Designing a minibinder for an asterid glycolipid transfer protein domain-containing protein

The target is a glycolipid transfer protein domain-containing protein from asterids.

Target sequence: MCTSIFPKRLENKYLSNPSEFNHLYSMVQAEIEAKTAKASSSCTNGLLWLTRAMDFLVELFRNLLEHQDWTMSQACSDSYGKTLKKWHGWLASSSFTVAMKLAPDRKKFLDVIGGTGDANLDIEKFCTNFSPFLEENHNFLASVGMDDLKAS

Starting binder sequence: MSEEEKPAVLFVLRFFAAHGGDPDEIEAAFLYLLERLKGVKSPEEIEEAREIFRAARREFEEWLERRRRAA

Structure prediction before any mutation:
């Protein structure tokens, strides 16, 4: 069966198991107390970058819903600039720039993630359902001083 | 380069290439960009960037292979 329905897979995992986020938060608290939270292999670093990657995906999918006349490149570039770019160095940002210019056209991308189903409906559910969890993650990370590591 | 650059390149490859993009085209365009950056970035930076991208590409291929076997 198809793994190309990435938003639906992510939705199923996180909406079915919301208590796993509480478990992650406990692990982050323990790492902060142990002063290991800033290590590259930490659960804290993993949660931070996962949350930032989800920021990009939610904003991208919102762009696709709200701007039917935008190309994939335009939607990706707008999302990247609002979410991930400020956290990236030149190698990462150059890689994104190249990839966004080579992105498949909008129709092909939506066919890949939607398969034979209703891609716009799946994307709408993803944005609606995941935005609250994303906000909660940011609130938690901010409460422990980890949401804005680059600035401080 | 830092350890966070490779995971970011890997994310680019996983997101764009696995969802309709062509990883060979992305890599070729990135290597072409590195040629344009000669004189702007040091030779050491250019070579390190090339190495990091190729390491991320190897991890991406391993990830794809695991997905095919799991499917």
């Amino acid at each position: 069966m198809c793994t190309s329905i990435f938003p639906k897979r992510l939705e199923n995992k996180y909406l079915s198991n919301p208590s796993e986020f509480n478990h992650l938060y406990s692990m982050v608290q323990a790492e902060i107390e142990a002063k290991t939270a800033k290590a590259s292999s930490s659960c804290t670093n993993g949660l931070l970058w996962l949350t930032r990657a989800m920021d990009f995906l939610v904003e991208l999918f919102r762009n696709l819903l709200e701007h039917q006349d935008w190309t994939m490149s335009q939607a990706c570039s707008d999302s990247y600039g609002k979410t991930l770019k400020k956290w990236h160095g030149w190698l990462a940002s150059s890689s994104f720039t190249v990839a966004m210019k080579l992105a498949p056209d909008r129709k092909k991308f939506l066919d890949v993630i939607g398969g034979t189903g209703d891609a716009n409906l799946d994307i709408e559910k993803f944005c609606t359902n995941f935005s609250p969890f994303l906000e909660e993650n940011h609130n938690f990370l901010a409460s422990v001083g980890m949401d804005d590591l680059k600035a401080s | 380069m830092s350890e966070e650059e490779k995971p970011a390149v890997l994310f680019v490859l996983r997101f764009f290439a696995a969802h309709g993009g062509d990883p060979d085209e992305i890599e070729a365009a990135f290597l072409y960009l590195l040629e344009r950056l000669k004189g702007v970035k040091s030779p050491e930076e250019i070579e390190e960037a090339r190495e990091i991208f190729r390491a991320a590409r190897r991890e991406f291929e391993e990830w794809l292979e695991r997905r095919r076997r799991a499917a």

All structures and outcomes here are computed rather than measured, and real binding may differ.

With tryptophan in place of Phe11, aspartate in place of Leu37 and leucine in place of Arg67 in the binder, the complex is predicted to be less stable. The larger ring at 11 keeps the target's Ala53 and Phe56 but trades Phe96 for Leu84. Asp37 only grazes the target's Trp90, which leucine covered, so lost hydrophobic packing may contribute.

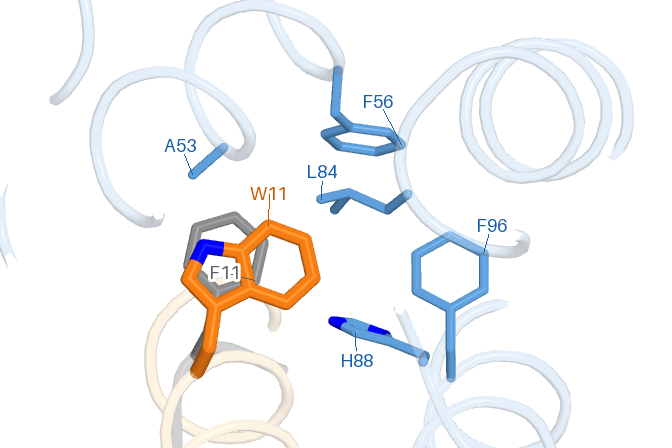
Tryptophan (orange) in place of Phe11 (gray), with the target's Ala53, Phe56, Leu84 and Phe96 in blue. In every panel, a dashed line is a polar contact in that particular model; the text goes by what most predictions agree on, which may be fewer bonds.

If the starting binder is given tryptophan in place of Val12, tyrosine in place of Glu45 and threonine in place of Arg67, it will likely bind far worse. No reliable docking emerges. Val12, in the first helix, sits against the target's Ser95 and Phe96, where an indole may be too bulky.

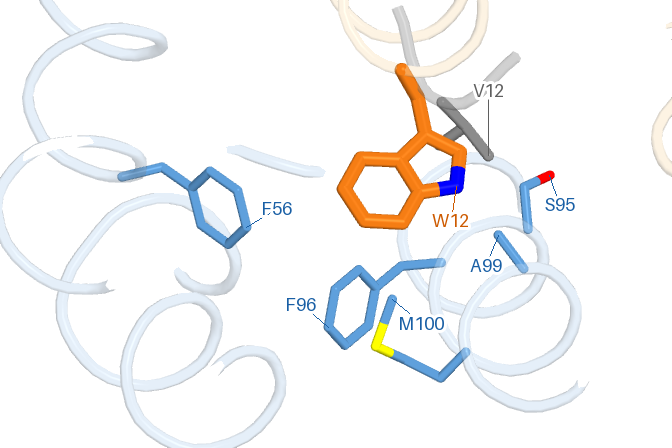
Tryptophan in place of Val12, with the target's Ser95, Phe96 and Ala99.

In this binder, leucine in place of Ala8, phenylalanine in place of Gly21 and isoleucine in place of Leu33 sharply reduce predicted binding. The model cannot place the binder with confidence. Ala8 lay against the target's His88 and Leu33 against its Ser94 and Val98, while Gly21 may give its loop needed flexibility. Any of the three swaps could be responsible.

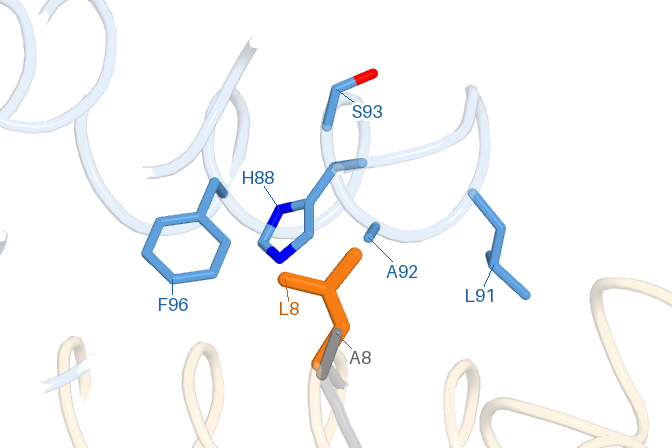
Leucine in place of Ala8, overlaid on the earlier pose, with the target's His88, Ala92 and Phe96.

For the binder carrying arginine in place of Lys6 and leucine in place of Ala18, predicted association is disfavored relative to the starting design. Position 6 makes no lasting contact either way, and Leu18 merely brushes the target's Val112. The contacts do not explain the loss.

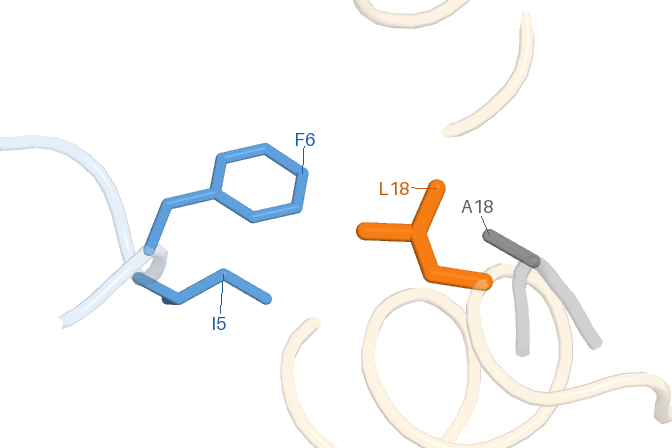
Leucine in place of Ala18, with the target's Ile5 and Phe6.

Were the binder to take on leucine in place of Phe16, alanine in place of Gly20 and alanine in place of Leu34, the expected result would be a large loss of binding. The docking becomes uncertain. Phe16 filled a hydrophobic patch including the target's Phe96, Ala99 and Met100, and Leu34 rested on its Trp90, so shrinking both plausibly removes too much packing.

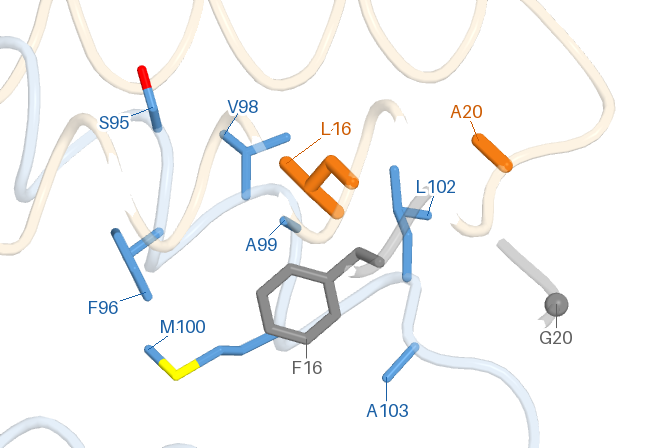
Leucine in place of Phe16 and alanine in place of Gly20, overlaid on the earlier pose, with the target's Phe96, Ala99 and Met100.

With arginine in place of Glu3, methionine in place of His19 and threonine in place of Ile52, the modelled complex is more stable. Met19 keeps the target's Phe109 and adds Pro104, nonpolar neighbors that may suit a flexible thioether better than an imidazole. Thr52 still meets the target's Leu91, and the binder's Glu5 gains a hydrogen bond to the target's Gly89 backbone. All three swaps carry forward in the best design so far.

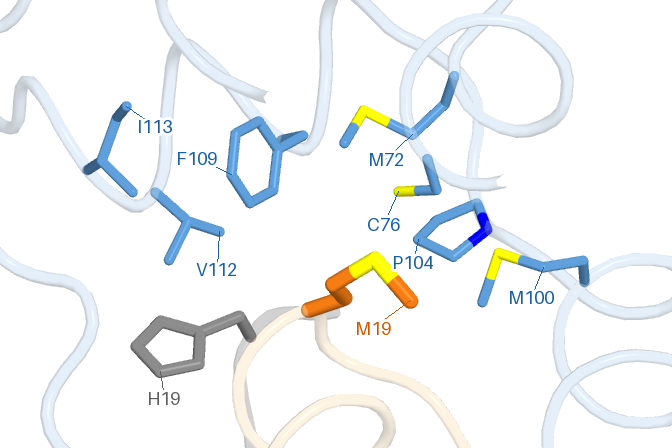
Methionine in place of His19, with the target's Met72, Pro104 and Phe109.

If this design is given histidine in place of Met1, lysine in place of Arg3 and methionine in place of Glu5, it will likely bind much worse. No dependable pose is found. Met1 touched the target's Trp90, and Glu5 hydrogen-bonded to the target's backbone at Gly89, Leu91 and Ala92. Methionine cannot replace those bonds, though their share of the loss is unknown.

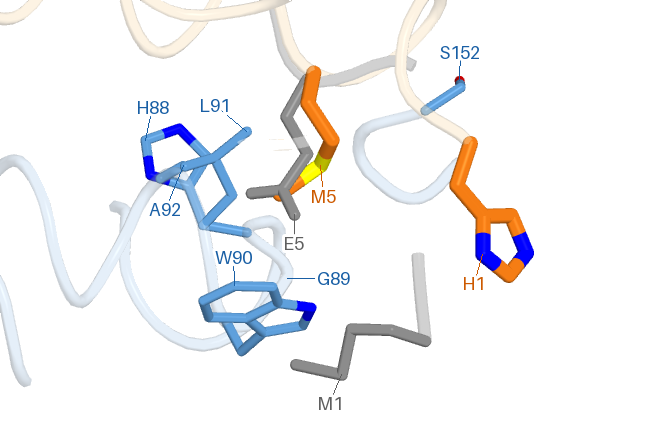
Methionine in place of Glu5 and histidine in place of Met1, with the target's Gly89, Trp90, Leu91 and Ala92.

In the binder's second helix, leucine in place of Ile26 and arginine in place of Leu33 boost predicted binding. Leu26 reaches the target's Val98 as well as Ala99. Arg33 lays its long side chain against the same Val98, and that extra packing may outweigh having a positive charge near the target's Lys101. Both swaps stay in the best design so far.

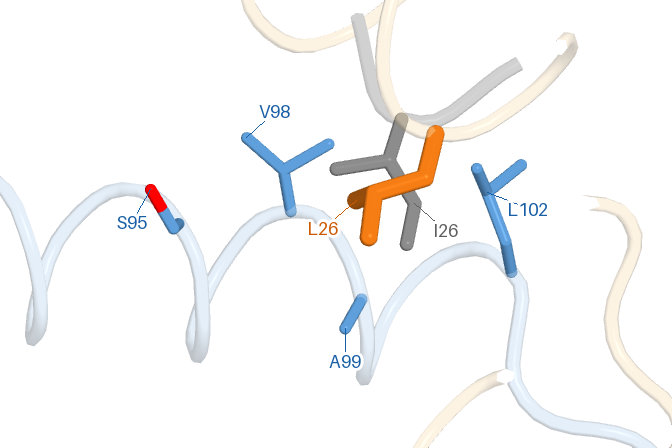
Leucine in place of Ile26, with the target's Val98 and Ala99.

For the binder carrying aspartate in place of Glu4, glutamine in place of Gly20 and lysine in place of Gly21, modelled association is strongly disfavored relative to the best design so far. The binder docks differently: Asp4 loses the target's Ala151, and Gln20 now lies against that residue and Trp49. Replacing both loop glycines may disturb the turn between the helices.

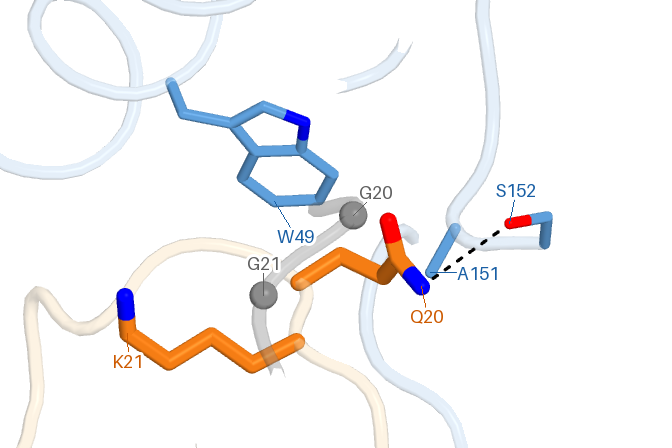
Glutamine in place of Gly20 and lysine in place of Gly21, with the old binder overlaid on the new pose and the target's Trp49 and Ala151.

Were the binder to take on aspartate in place of Pro7, leucine in place of Val12 and glycine in place of Ala49, the expected result would be improved binding. Leu12 keeps the target's Ser95 and Phe96 and extends to Ala99, apparently filling space that valine left. Asp7 makes no lasting contact, though removing proline may steady the first helix, and Gly49 loosens its hold on the target's Trp90 and Leu91. The three carry forward together.

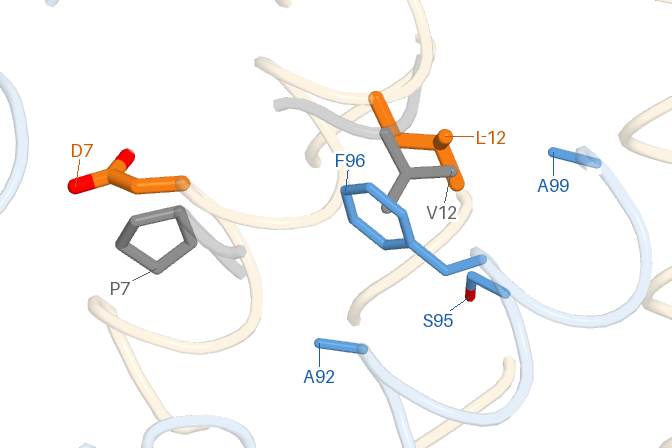
Leucine in place of Val12 and aspartate in place of Pro7, with the target's Ser95, Phe96 and Ala99.

With arginine in place of Leu12 and methionine in place of Arg33, the complex is predicted to be far less stable. Its arrangement is no longer well defined. Methionine removes the like charge near the target's Lys101, but Arg12 would bring a long, charged side chain to the largely nonpolar site by the target's Phe96, which seems the likelier problem.

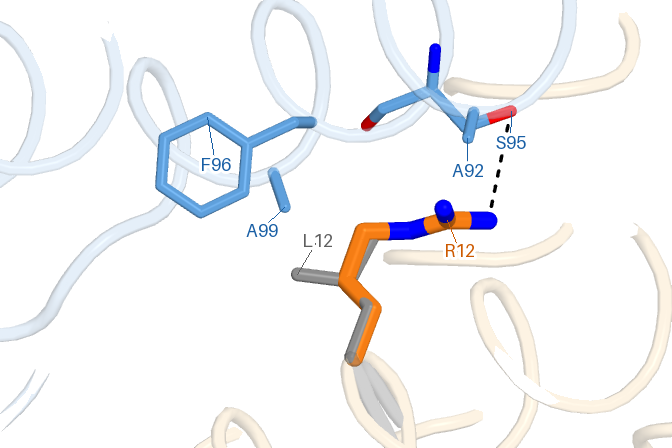
Arginine in place of Leu12, with the target's Ser95, Phe96 and Ala99.

If the binder is given arginine in place of Glu5, isoleucine in place of Leu12 and serine in place of Lys41, it will likely bind about as well as the best design so far, which stands. Arg5 lacks glutamate's backbone hydrogen bonds but still touches the target's Leu91. Ile12 loses the target's Ala99, and Ser41 leaves its Trp90. Those contacts therefore look dispensable here.

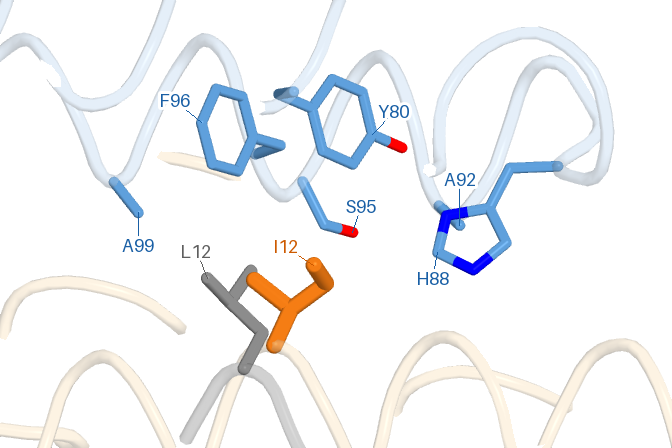
Isoleucine in place of Leu12, with the target's Ser95, Phe96 and Ala99.

In this binder, leucine in place of Glu5, phenylalanine in place of Ala8 and tyrosine in place of Phe30 greatly reduce computed binding. Phe8 reaches well beyond the target's His88 to Tyr80, Leu84, Ala92 and Phe96, but the binder's Phe11 loses the target's Ala53 and Phe96, as though crowded aside. Leu5 makes no backbone hydrogen bonds, and Tyr30 loses the target's Leu91.

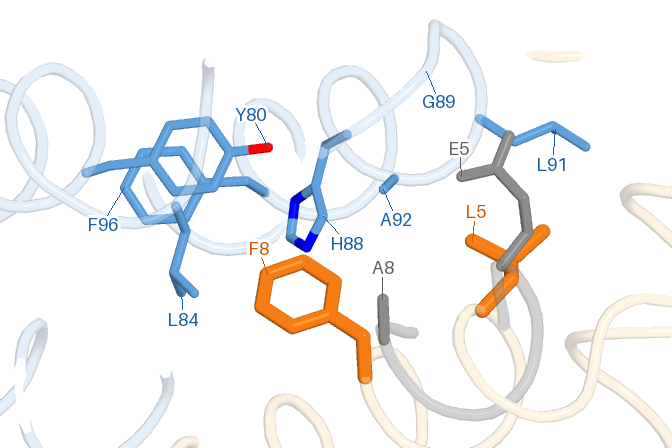
Phenylalanine in place of Ala8 and leucine in place of Glu5, with the target's Tyr80, His88, Leu91 and Phe96.

For the binder carrying asparagine in place of Ala8, valine in place of Phe15 and phenylalanine in place of Leu26, predicted association is on par with the best design so far, which is retained. Val15 gives up most of the ring's broad contact, including the target's Ile5, Leu60 and Cys76. Asn8 adds the target's Trp49 and Phe26 adds its Ser95, perhaps compensating.

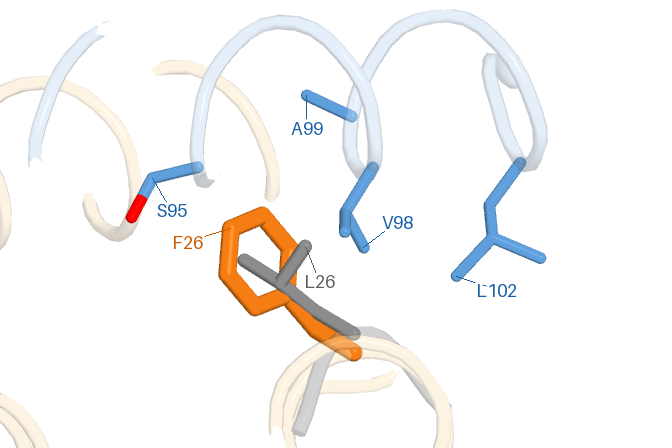
Phenylalanine in place of Leu26, with the target's Ser95, Val98 and Ala99.

Were the binder to take on tyrosine in place of Phe30, arginine in place of Lys41 and leucine in place of Phe53, the expected result would be much weaker binding. Arg41 keeps the target's Trp90, while Leu53 loses a marginal contact. Tyr30 again holds the target's Ser95 but loses Leu91. This hints that the hydroxyl fits poorly, although the swap is never tested alone.

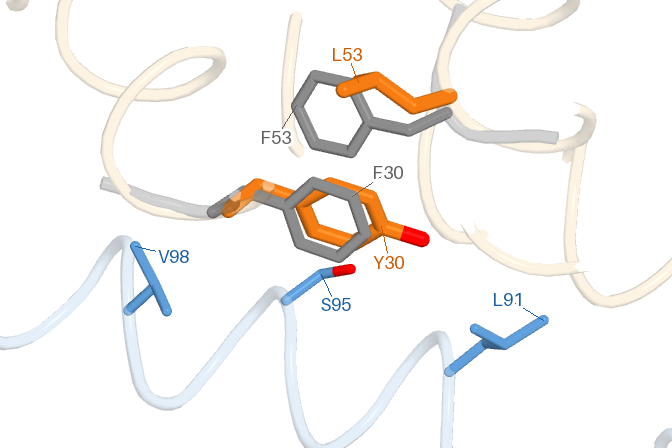
Tyrosine in place of Phe30 and leucine in place of Phe53, with the target's Leu91, Ser95 and Val98.

With valine in place of Glu4, tryptophan in place of Phe16 and glutamine in place of Leu26, the modelled complex is less stable. Val4 cannot keep the hydrogen bond to the target's Ser152. Trp16 shifts from the target's Ala99 and Leu102 to Ala103 and Pro104, and polar Gln26 leaves its Val98 and Ala99, probably weakening the hydrophobic cover on that helix.

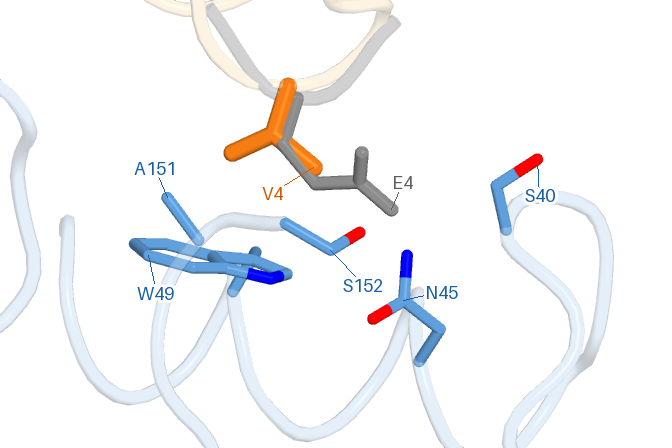
Valine in place of Glu4, with the target's Trp49, Ala151 and Ser152.

If the binder is given tyrosine in place of Ser2, phenylalanine in place of Met19 and glutamine in place of Arg33, it will likely bind far worse. Tyr2 finds no stable partner. The rigid Phe19 keeps the target's Pro104 and Phe109 but misses Met72, and the shorter Gln33 keeps its Val98 but loses Ser94 and Thr97. Lost reach at both sites may contribute.

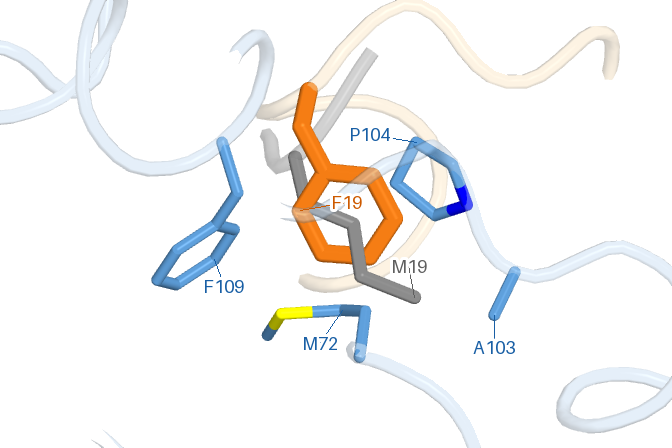
Phenylalanine in place of Met19, with the target's Met72, Pro104 and Phe109.

In this binder, phenylalanine in place of Glu25 and methionine in place of Arg67 reduce predicted binding. Phe25 only skims the target's Leu102, which glutamate lay against. Met67 removes a like charge near the target's Arg9 but makes no lasting contact, and any electrostatic relief seems insufficient.

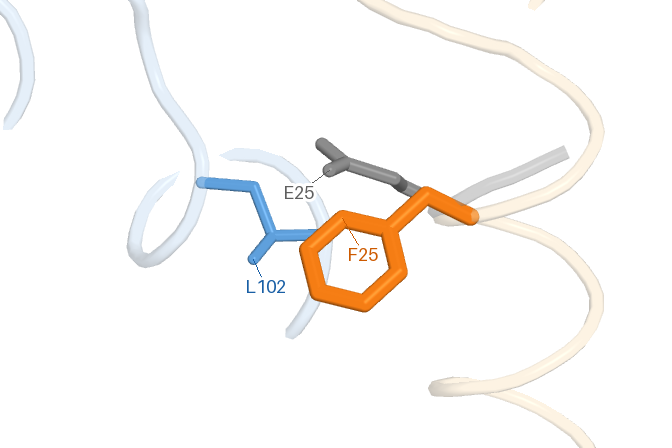
Phenylalanine in place of Glu25, with the target's Leu102.

The best design overall carries Arg3, Asp7, Leu12, Met19, Leu26, Arg33, Gly49 and Thr52. It has a confidently modelled interface and is predicted to bind far better than the starting binder.

Final binder sequence: MSREEKDAVLFLLRFFAAMGGDPDELEAAFLYRLERLKGVKSPEEIEEGRETFRAARREFEEWLERRRRAA

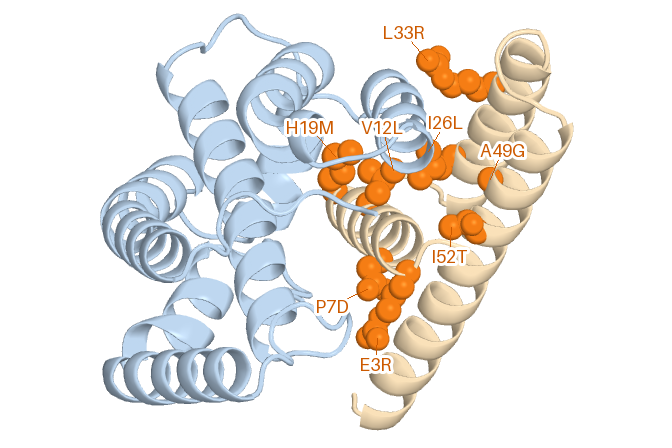
The final complex, with the target pale blue, the binder pale orange and side chains that differ from the start as orange spheres.

The predictions favor a largely hydrophobic face with well-matched side-chain sizes, though every swap was tested alongside others. On the binder's first helix, they favor phenylalanine at 11 against the target's Ala53, Phe56 and Phe96, leucine or isoleucine at 12 beside its Ser95 and Phe96, and phenylalanine at 16 against its Ala99 and Leu102. A flexible methionine at 19 suits the target's Met72, Pro104 and Phe109. The binder's Phe15 packs broadly, although valine is tolerated in one combination.

On the second helix, they favor leucine or phenylalanine at 26 over the target's Val98 and Ala99, phenylalanine at 30 on its Leu91, arginine at 33 along its Ser94, Thr97 and Val98, and leucines at 34 and 37 on its Trp90. At the edge, the binder's Glu4 and Glu5 supply hydrogen bonds, though those of Glu5 appear replaceable. The predictions argue against bulky residues at binder position 8, tryptophan at 11, 12 or 16, arginine at 12, glutamine at 26, tyrosine at 30, and replacing the loop glycines at 20 and 21.